The target is a DUF3793 family protein from Eubacteriales, possibly a single domain of the full protein. Its binding site spans several helices, strands and loops, and mixes hydrophobic side chains with polar and charged ones. The binder is a 64-residue miniprotein with three helices. In what follows, all structures and binding effects are inferred by computation, not observed in experiments.

Target sequence: MSQDVFEMMQKMNLHSVETQMAIQCAPVFAGLKMSNLLIVAKEDICKVRQILKSAVISWHVVSMWKEKATILLYREEELKQYLNSEAVYTRLQAMGYEGSLESKLERFSQRYQAYQAGQTDFPHEMGFFLGYPKEDVEGFIVNGGRNYLYAGYWKVYANRKAKISLFEKFENARETMITFVSNGGRIEEFCN

Starting binder: QSLEEEVDRRKEFIEVFVSDFNEELAEKIKKELREMAKNGKSAEEIRKYFKKAFKEILYNRTPF

A model of the two together, with the target as the first chain:
């Protein structure tokens, strides 16, 4: 993060949903990623709905925990196509996922909530719902999160150079979105 | 505007962005911010540390 953008961020209304979207979710809003995770205060879910009403970004509440809501923001057609791709579809089917995107999101939410309650192990399929490349999700599982080639927006297990370049695009999008919001820009105008 | 208020503002940032997966990291960072102020570190030194620490919060919101 550049020093100028860091200084802008420190002066912003930290509790506004727009600020939190810019810091947490710029890649999905810029169209560089098919989904991002947004964590907001649970009373702000209505504001998230309001902001996204005019945008192409869909949303799903994954859980509510300790006064916060964990929300998946996603580009519906891109996520559908990804989760239905042969390798990802087969992996998810083995984990009991089937049916529509909506059914899959609901099952993931239930499994994540079971994990939060201490009832199950971490649901590694979260990486697929976040749109992480299959090779990096599988590499994480096989290596127990160790022996990665690079760590940025996620731990990389293959194609290191291309993913570093992609992460630079994500960072540029975040700086652009923080600047846009700090100048009073509206999220729906930023979103393509 | 005391150094305590500066530290409290940095801790507020950490709390807004904490997830299930970085709670332990968040507590460590908040403790370090308090210790830096107690040990006479400047506001600039605290902000420089926070800039690095906040990046770690944002990059550790999931296990991936």
């Amino acid at each position: 993060m550049s020093q100028d953008v860091f200084e802008m961020m420190q002066k912003m209304n930290l509790h506004s949903v727009e600020t939190q979207m810019a810091i947490q979710c710029a890649p999905v809003f810029a169209g560089l990623k098919m989904s991002n995770l947004l964590i907001v205060a649970k009373e702000d879910i209505c504001k998230v709905r309001q902001i996204l009403k005019s945008a192409v970004i869909s949303w799903h509440v994954v859980s509510m925990w300790k006064e916060k809501a964990t929300i998946l923001l996603y580009r519906e057609e891109e996520l559908k196509q990804y989760l239905n791709s042969e390798a990802v579809y087969t992996r998810l089917q083995a984990m009991g996922y089937e049916g529509s995107l909506e059914s899959k999101l609901e099952r993931f939410s239930q499994r994540y909530q079971a994990y939060q309650a201490g009832q199950t192990d971490f649901p590694h399929e979260m990486g697929f719902f976040l749109g992480y490349p299959k090779e990096d999700v599988e590499g994480f599982i096989v290596n127990g999160g160790r022996n990665y080639l690079y760590a940025g927006y996620w731990k990389v297990y293959a194609n290191r150079k291309a993913k570093i370049s992609l992460f630079e695009k994500f960072e540029n999008a975040r700086e652009t979105m923080i600047t846009f919001v700090s100048n009073g820009g509206r999220i729906e105008e930023f979103c393509n | 505007q005391s150094l305590e208020e500066e530290v409290d503002r940095r801790k507020e940032f950490i709390e807004v962005f904490v997830s299930d997966f970085n709670e332990e990291l968040a507590e460590k960072i908040k403790k370090e911010l308090r210790e830096m102020a107690k040990n006479g570190k400047s506001a600039e030194e605290i902000r420089k540390y926070f800039k690095k620490a906040f990046k770690e919060i944002l990059y550790n919101r999931t296990p991936f």

At the outset, the binder's first helix lies along target residues Met9, Gln10, Leu14 and Gln20, and the following loop reaches target Lys68, Tyr112 and Gln116. The third helix meets target Phe6 and Ile23, while the tail ends among target Phe122, Met126, Tyr132 and Phe140. Each mutant carries one or more swaps in the binder and is compared with the incumbent, the best design up to that point.

The first mutant, K51E, gives a large predicted loss. Binder Lys51, in the third helix, hydrogen-bonds to target Gln3 and the backbone of Met1, and rests against target Phe6. Glutamate keeps only the Phe6 contact. The binder also settles into a different position, and its first helix loses hydrogen bonds to target Gln10, His15 and Lys68. Lysine donates hydrogen bonds where glutamate can only accept them, so the swap probably removes an anchor at this edge of the site. The starting design remains the incumbent.

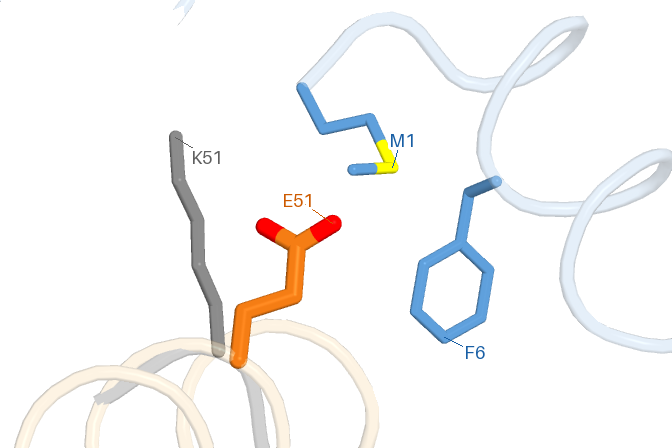
K51E near target Met1 and Phe6, with the old binder laid onto the new pose, the old side chain gray, the new one orange and target residues blue. Each close-up shows one of several predicted models, with close polar atoms joined by dashes; only those that persist from model to model count as bonds in the text.

With R61Q, the modelled interface improves. Arg61, in the binder's tail, lies against target Gln24 and hydrogen-bonds to it and to the backbone of target Leu37. Glutamine retains just the hydrogen bond to Gln24. A shorter, neutral side chain may be easier to accommodate here, but the contacts, which mostly thin out, do not explain the gain. R61Q is carried forward in the new incumbent.

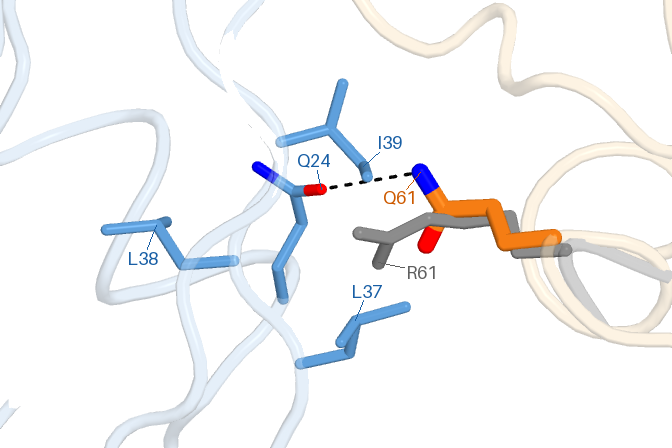
R61Q with target Gln24, Leu37, Leu38 and Ile39.

K55D is predicted to be harmless, though no help. Neither lysine nor aspartate at this third-helix position touches the target consistently, which may be why the charge can be reversed here but not at binder position 51. Binder Val18, Asp20 and Glu23 pick up contact with target Trp65 without evident benefit, and the swap is dropped.

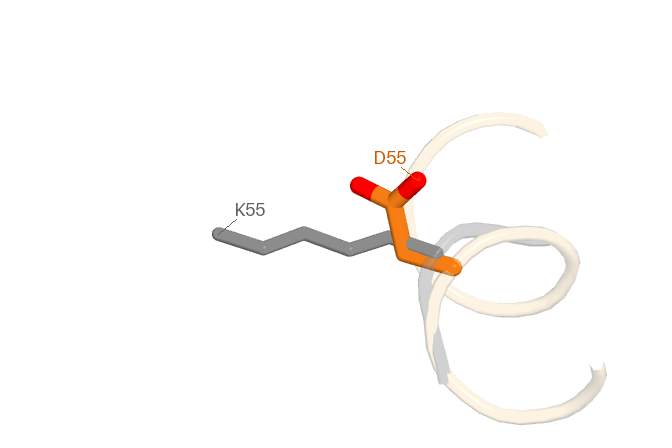
K55D, with no target residue near enough to be drawn.

Combining F54V, L58A and F64T makes the modelled interface deteriorate severely, and the binder can no longer be placed with confidence. In the incumbent's third helix, Phe54 covers target Met9 and Ile23, and Leu58 also meets Ile23. The binder's terminal Phe64 sits in a pocket of target Phe122, His124, Met126, Gly127, Tyr132 and Phe140. All three replacements are smaller, so a loss of buried hydrophobic surface is the likely cause, although no single swap can be blamed. None is kept.

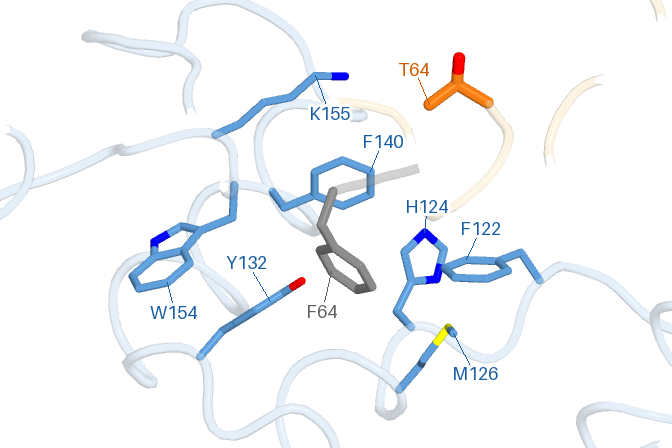
F64T, with the mutant laid onto the earlier pose, among target Phe122, His124, Met126, Tyr132 and Phe140.

For F13Q, S19T and D20E together, the predicted effect is neutral. Phe13, in the binder's first helix, touches target Met9, Gln10 and Leu14, whereas glutamine reaches only Leu14. In the loop, Thr19 makes firmer contact with target Ile39 than serine does. Glu20 preserves the aspartate's hydrogen bonds to target Tyr112 and Gln116 and lies against target Trp65. Gains in the loop may offset losses along the helix, and the incumbent stands.

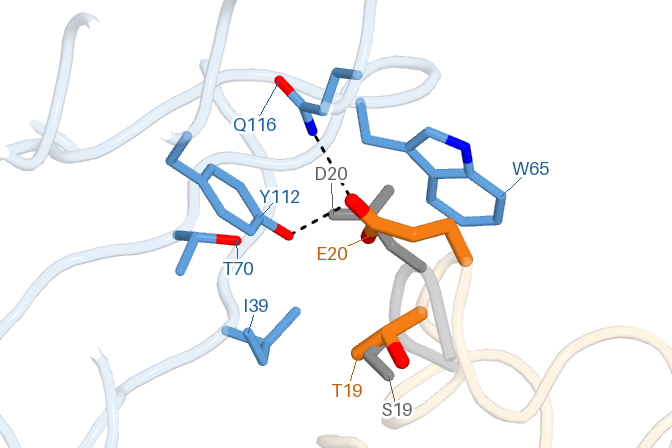
D20E and S19T with target Ile39, Trp65, Tyr112 and Gln116.

The mutant carrying R10F, V18T and F64M yields a predicted gain. In the binder's first helix, Phe10 trades the arginine's hydrogen bond to target Gln10 for packing against Gln10 and Phe6. Thr18 keeps the loop's backbone hydrogen bond to target Lys68 and adds contact with target Trp65, as do binder Asp20 and Glu23. Met64, flexible and hydrophobic, meets the same pocket residues as phenylalanine and preserves the backbone pairing with target Lys155. Broader packing plausibly accounts for the gain, but the credit cannot be divided. All three swaps join R61Q in the incumbent.

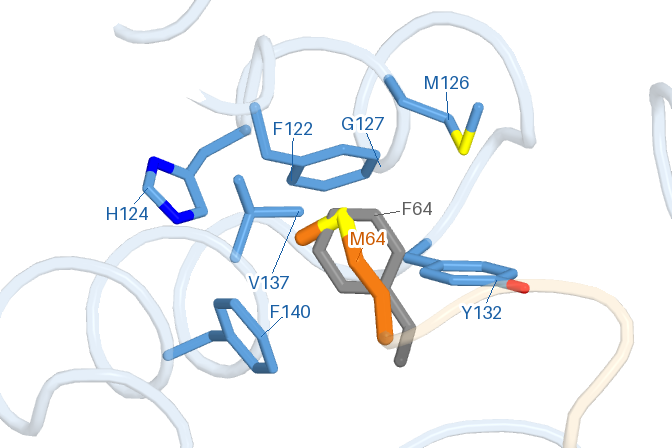
F64M among target Phe122, His124, Met126, Gly127, Tyr132 and Phe140.

F17K is predicted to be very harmful. Phe17, at the end of the binder's first helix, nestles among target Leu14, Gln20, Ile23 and Gln24, and lysine retains only Gln24. Nearby, binder Val16 loses its backbone hydrogen bond to target Lys68, while Thr18 and Asp20 leave target Trp65. A charged chain is probably a poor substitute for a ring in this partly hydrophobic recess, and the ring may also hold the adjoining loop in place. Phe17 stays.

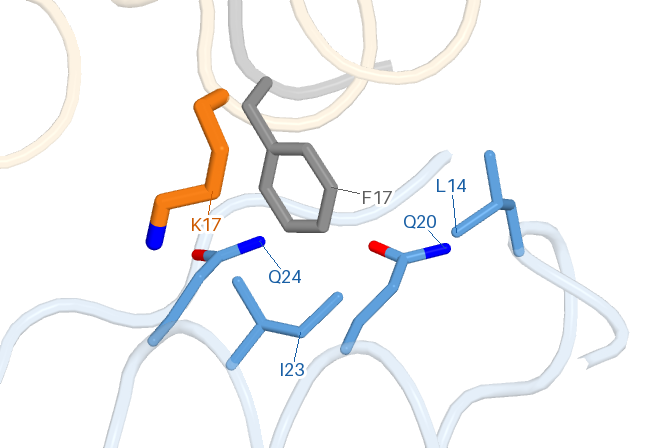
F17K with target Leu14, Gln20, Ile23 and Gln24.

When E6G, R9F and F17Y are made together, the predicted effect is negative. All three lie in the binder's first helix. Glu6 only grazes target Gln10, but glycine tends to destabilize a helix. Phe9 rests on Gln10 and cannot reproduce the arginine's hydrogen bonds to the backbone of target Gln10 and Met12. Tyr17 keeps most of the phenylalanine's neighbors but loses target Leu14. Any of these could contribute, and the incumbent is unchanged.

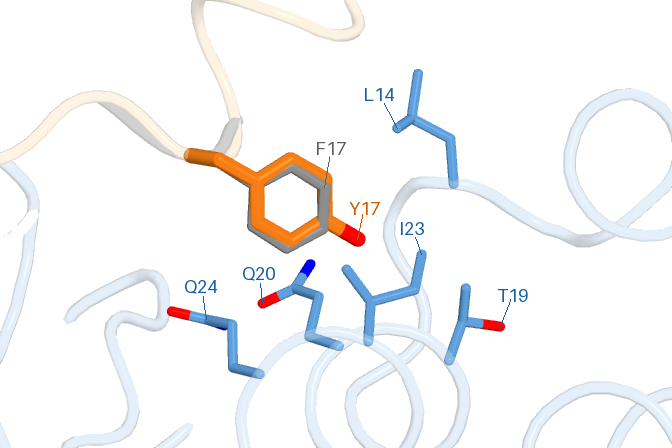
F17Y with target Leu14, Thr19, Gln20, Ile23 and Gln24.

A large predicted loss follows from R9M, V16H and F54V. Binder Met9 has no lasting contact in place of the arginine's hydrogen bonds. Val16 lies against target Leu14 and Gln20, with its backbone bonded to target Lys68; the bulkier histidine touches Leu14 and His15 instead and gives up that bond. Binder Val54 contacts target Phe6 but leaves Met9 and Ile23. The mutant is discarded, and since both designs with F54V fare very poorly, that swap is a suspect, though an unproven one.

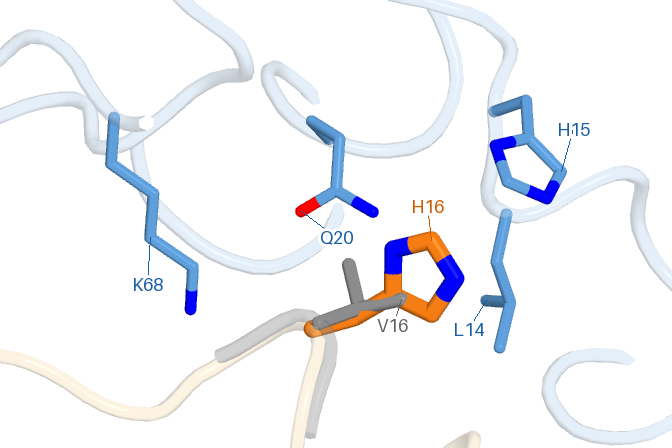
V16H with target Leu14, His15, Gln20 and Lys68.

D20E on its own leaves the modelled interface about as good as before. Both acids at this position in the binder's loop hydrogen-bond to target Tyr112 and Gln116 and touch target Trp65. The site seems able to accommodate an extra methylene while the carboxylate still reaches its partners. Elsewhere, the backbone of binder Pro63 loses its hydrogen bond to target Lys155. Asp20 is retained.

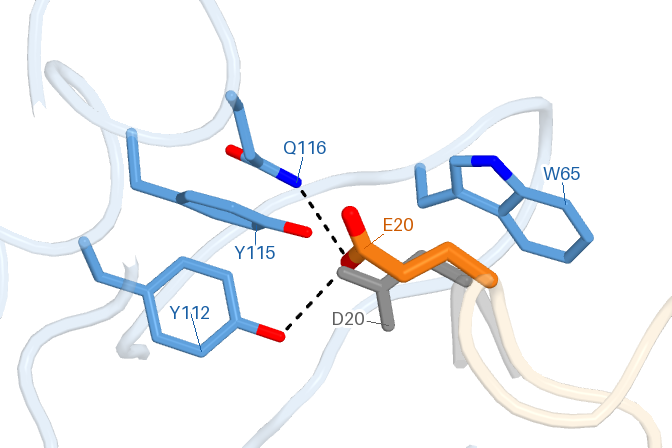
D20E with target Trp65, Tyr112, Tyr115 and Gln116.

With V16Q, F17N and D20F, the modelled interface deteriorates sharply. Binder Gln16 leaves target Leu14, Gln20 and Lys68, making a backbone hydrogen bond to His15 instead, and Asn17 keeps only Leu14. Phe20 has no carboxylate for target Tyr112 and Gln116. As the binder moves to a new position, this ring ends up against target His15, Val40, Ala41, Glu67 and Lys68. The swaps invert the local pattern of hydrophobic and polar side chains, which probably spoils the original fit despite the new contacts. None is adopted.

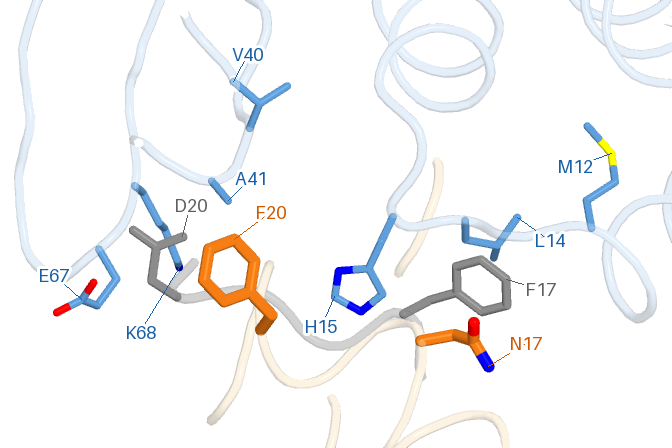
D20F and F17N, with the old binder laid onto the new pose, near target Leu14, His15, Val40, Ala41, Glu67 and Lys68.

R9K, D20E and P63G bring neither a predicted gain nor a loss. Binder Lys9 only brushes the target where arginine bonds to its backbone, and Glu20 again holds target Tyr112 and Gln116. In the tail, Gly63 has little of the proline's contact with target Phe122, and both it and Met64 lack the backbone bonds to target Lys155. Binder Glu6 gains a hydrogen bond to target Gln10, and Thr62 moves from target Met126 to Leu37 and Leu130, which may compensate. The incumbent holds.

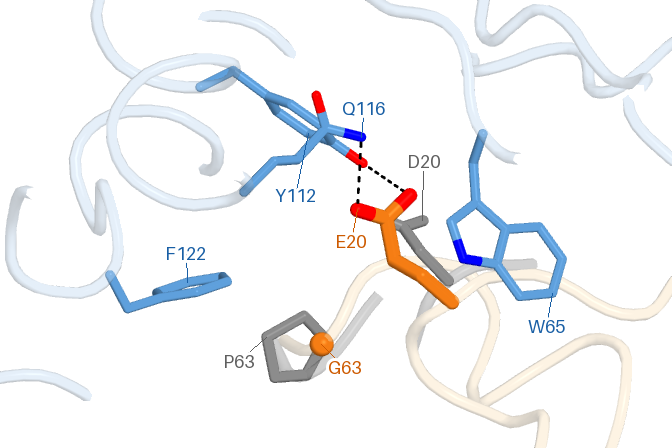
D20E and P63G with target Trp65, Tyr112, Gln116 and Phe122.

The combination of F10I, V16S and F21L is predicted to be harmful. Binder Ile10 loses the ring's contacts with target Phe6 and Gln10, and Ser16 only skims the valine's partners. Phe21, in the binder's loop, sits among the aromatic target residues Tyr112, Tyr115 and Phe122; leucine keeps Tyr112 and finds Met126 but loses the other rings. Each swap shrinks a packing side chain, so the cost may be shared. The mutant is set aside.

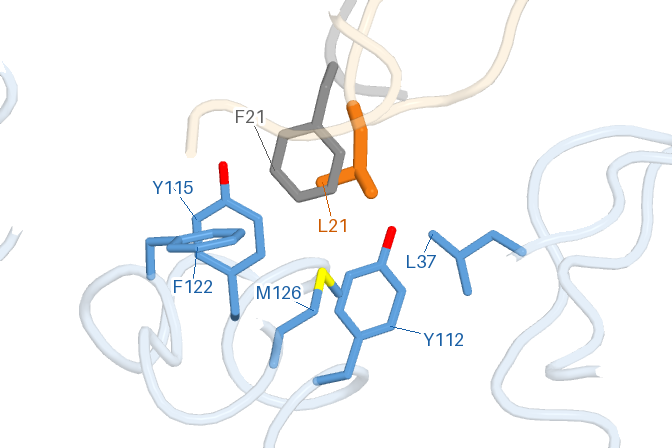
F21L with target Leu37, Tyr112, Tyr115, Phe122 and Met126.

For E6Q, L58K and P63A, the predicted effect is strongly negative. Binder Gln6 loses what was only a marginal contact, and Ala63 still touches target Phe122 but lacks the backbone bond to Lys155. Lys58 abandons the leucine's contact with target Ile23 and forms a salt bridge with target Glu171, which also puts it near the like charge of target Arg174. Since other mutants tolerate swaps at position 63, L58K is the likeliest culprit, although it is not isolated. The incumbent keeps all three of its residues.

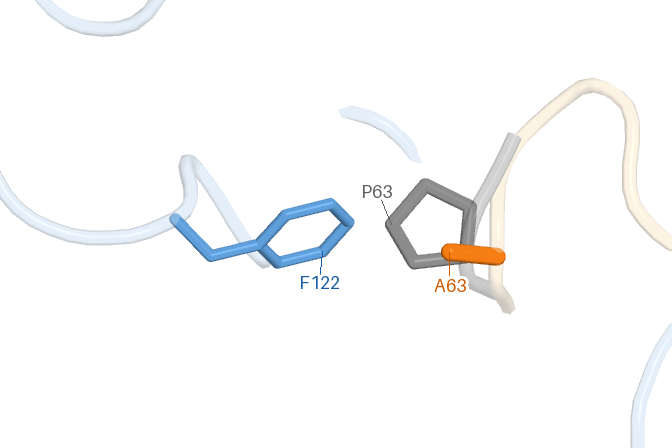
P63A beside target Phe122.

T18Q, S19R and L58A produce a predicted loss. Binder Gln18 gives up the threonine's contact with target Trp65 and its backbone bond to target Lys68, and binder Glu15 and Val16 lose their bonds to Lys68 too. Arg19 lies against target Ile39, while Ala58 no longer reaches target Ile23. New contacts from binder Tyr59 to target Glu171 and Arg174 apparently cannot make up for the loosened loop and the missing leucine. These swaps are not carried forward.

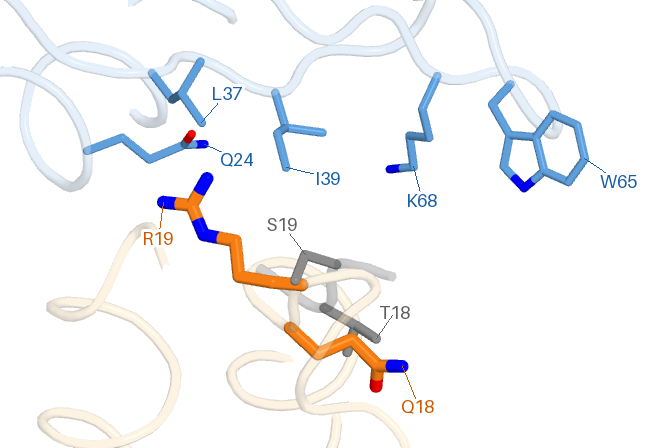
S19R and T18Q with target Gln24, Leu37, Ile39, Trp65 and Lys68.

F21W makes no appreciable difference to the modelled interface. Tryptophan in the binder's loop keeps contact with target Tyr115 but not with Tyr112 or Phe122, while binder Met64 gains target Val137. A larger ring against Tyr115 may do about as much as a smaller one among several partners. The incumbent keeps Phe21.

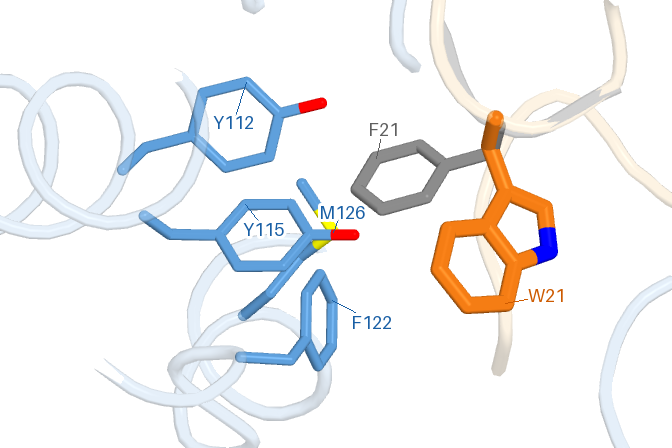
F21W with target Tyr112, Tyr115, Phe122 and Met126.

The modelled interface deteriorates with F13Y, F21Q and E23Y. Binder Tyr13 still lies against target Met9 and Leu14 and adds hydrogen bonds to the backbone of Met9 and Gln10. Gln21 hydrogen-bonds to target Tyr112 and touches Gln116, but forfeits the aromatic packing. In the binder's second helix, Tyr23 loses the glutamate's salt bridge with target Lys66 and its contact with Trp65. The losses at positions 21 and 23 probably outweigh the new hydrogen bonds, and the mutant is not kept.

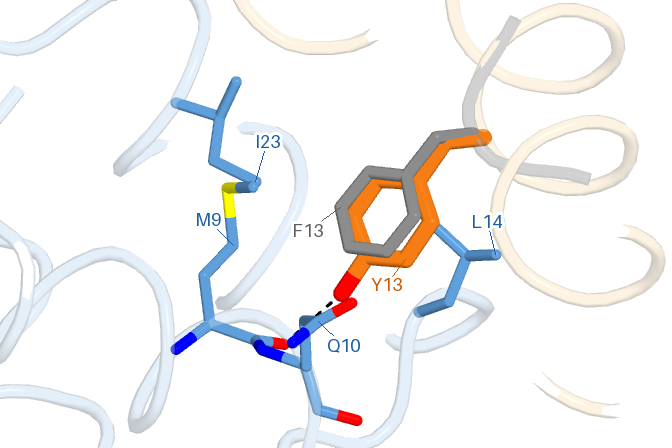
F13Y with target Met9, Gln10, Leu14 and Ile23.

Together, S19T, D20E and P63G are predicted to be harmless but bring no advantage. Binder Thr19 again settles against target Ile39, and Glu20 maintains the hydrogen bonds to target Tyr112 and Gln116. Gly63 makes only glancing contact with target Phe122 and Phe140, and the tail's backbone bonds to target Lys155 disappear. Those bonds seem dispensable in this setting, perhaps because Met64 still occupies its pocket. The incumbent remains.

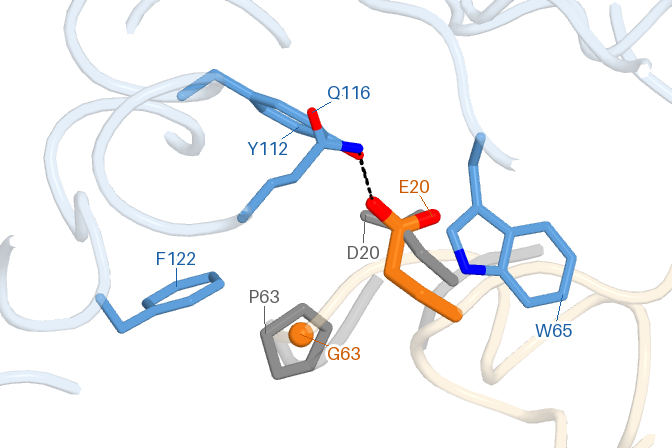
D20E and P63G near target Trp65, Tyr112, Gln116 and Phe122.

The best design overall carries R10F, V18T, R61Q and F64M. Its interface is modelled with confidence and is predicted to improve on the starting one.

Final binder: QSLEEEVDRFKEFIEVFTSDFNEELAEKIKKELREMAKNGKSAEEIRKYFKKAFKEILYNQTPM

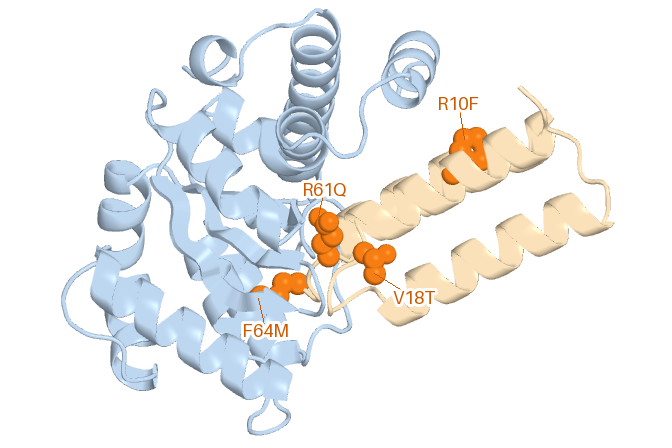
The whole final complex, with the target pale blue, the binder pale orange and the side chains that differ from the start as orange spheres.

For this target, the predictions favor hydrophobic side chains spread along the interface and supported by well-placed polar ones. The clearest cases, each tested by a lone swap, are binder Phe17 against target Leu14, Gln20, Ile23 and Gln24, and binder Lys51 beside target Gln3 and Phe6. Glutamine is preferred to arginine at binder position 61, next to target Gln24. Binder position 20 accepts either acid for bonding to target Tyr112 and Gln116, and position 21 accepts phenylalanine or tryptophan against target Tyr115.

Combined swaps suggest, less firmly, keeping binder Phe10 over target Phe6, Val16 beside target Leu14, Phe54 and Leu58 over target Ile23, and Glu23 near target Lys66. They also favor a sizeable hydrophobic residue such as methionine at binder position 64, in the pocket by target Phe122 and Phe140, and a loop whose backbone bonds to target Lys68. Binder positions 55 and 63 appear more forgiving. The predictions warn against lysine at binder position 17, glutamate at 51, shrinking several packing residues at once, and trading established hydrophobic contacts for new polar ones.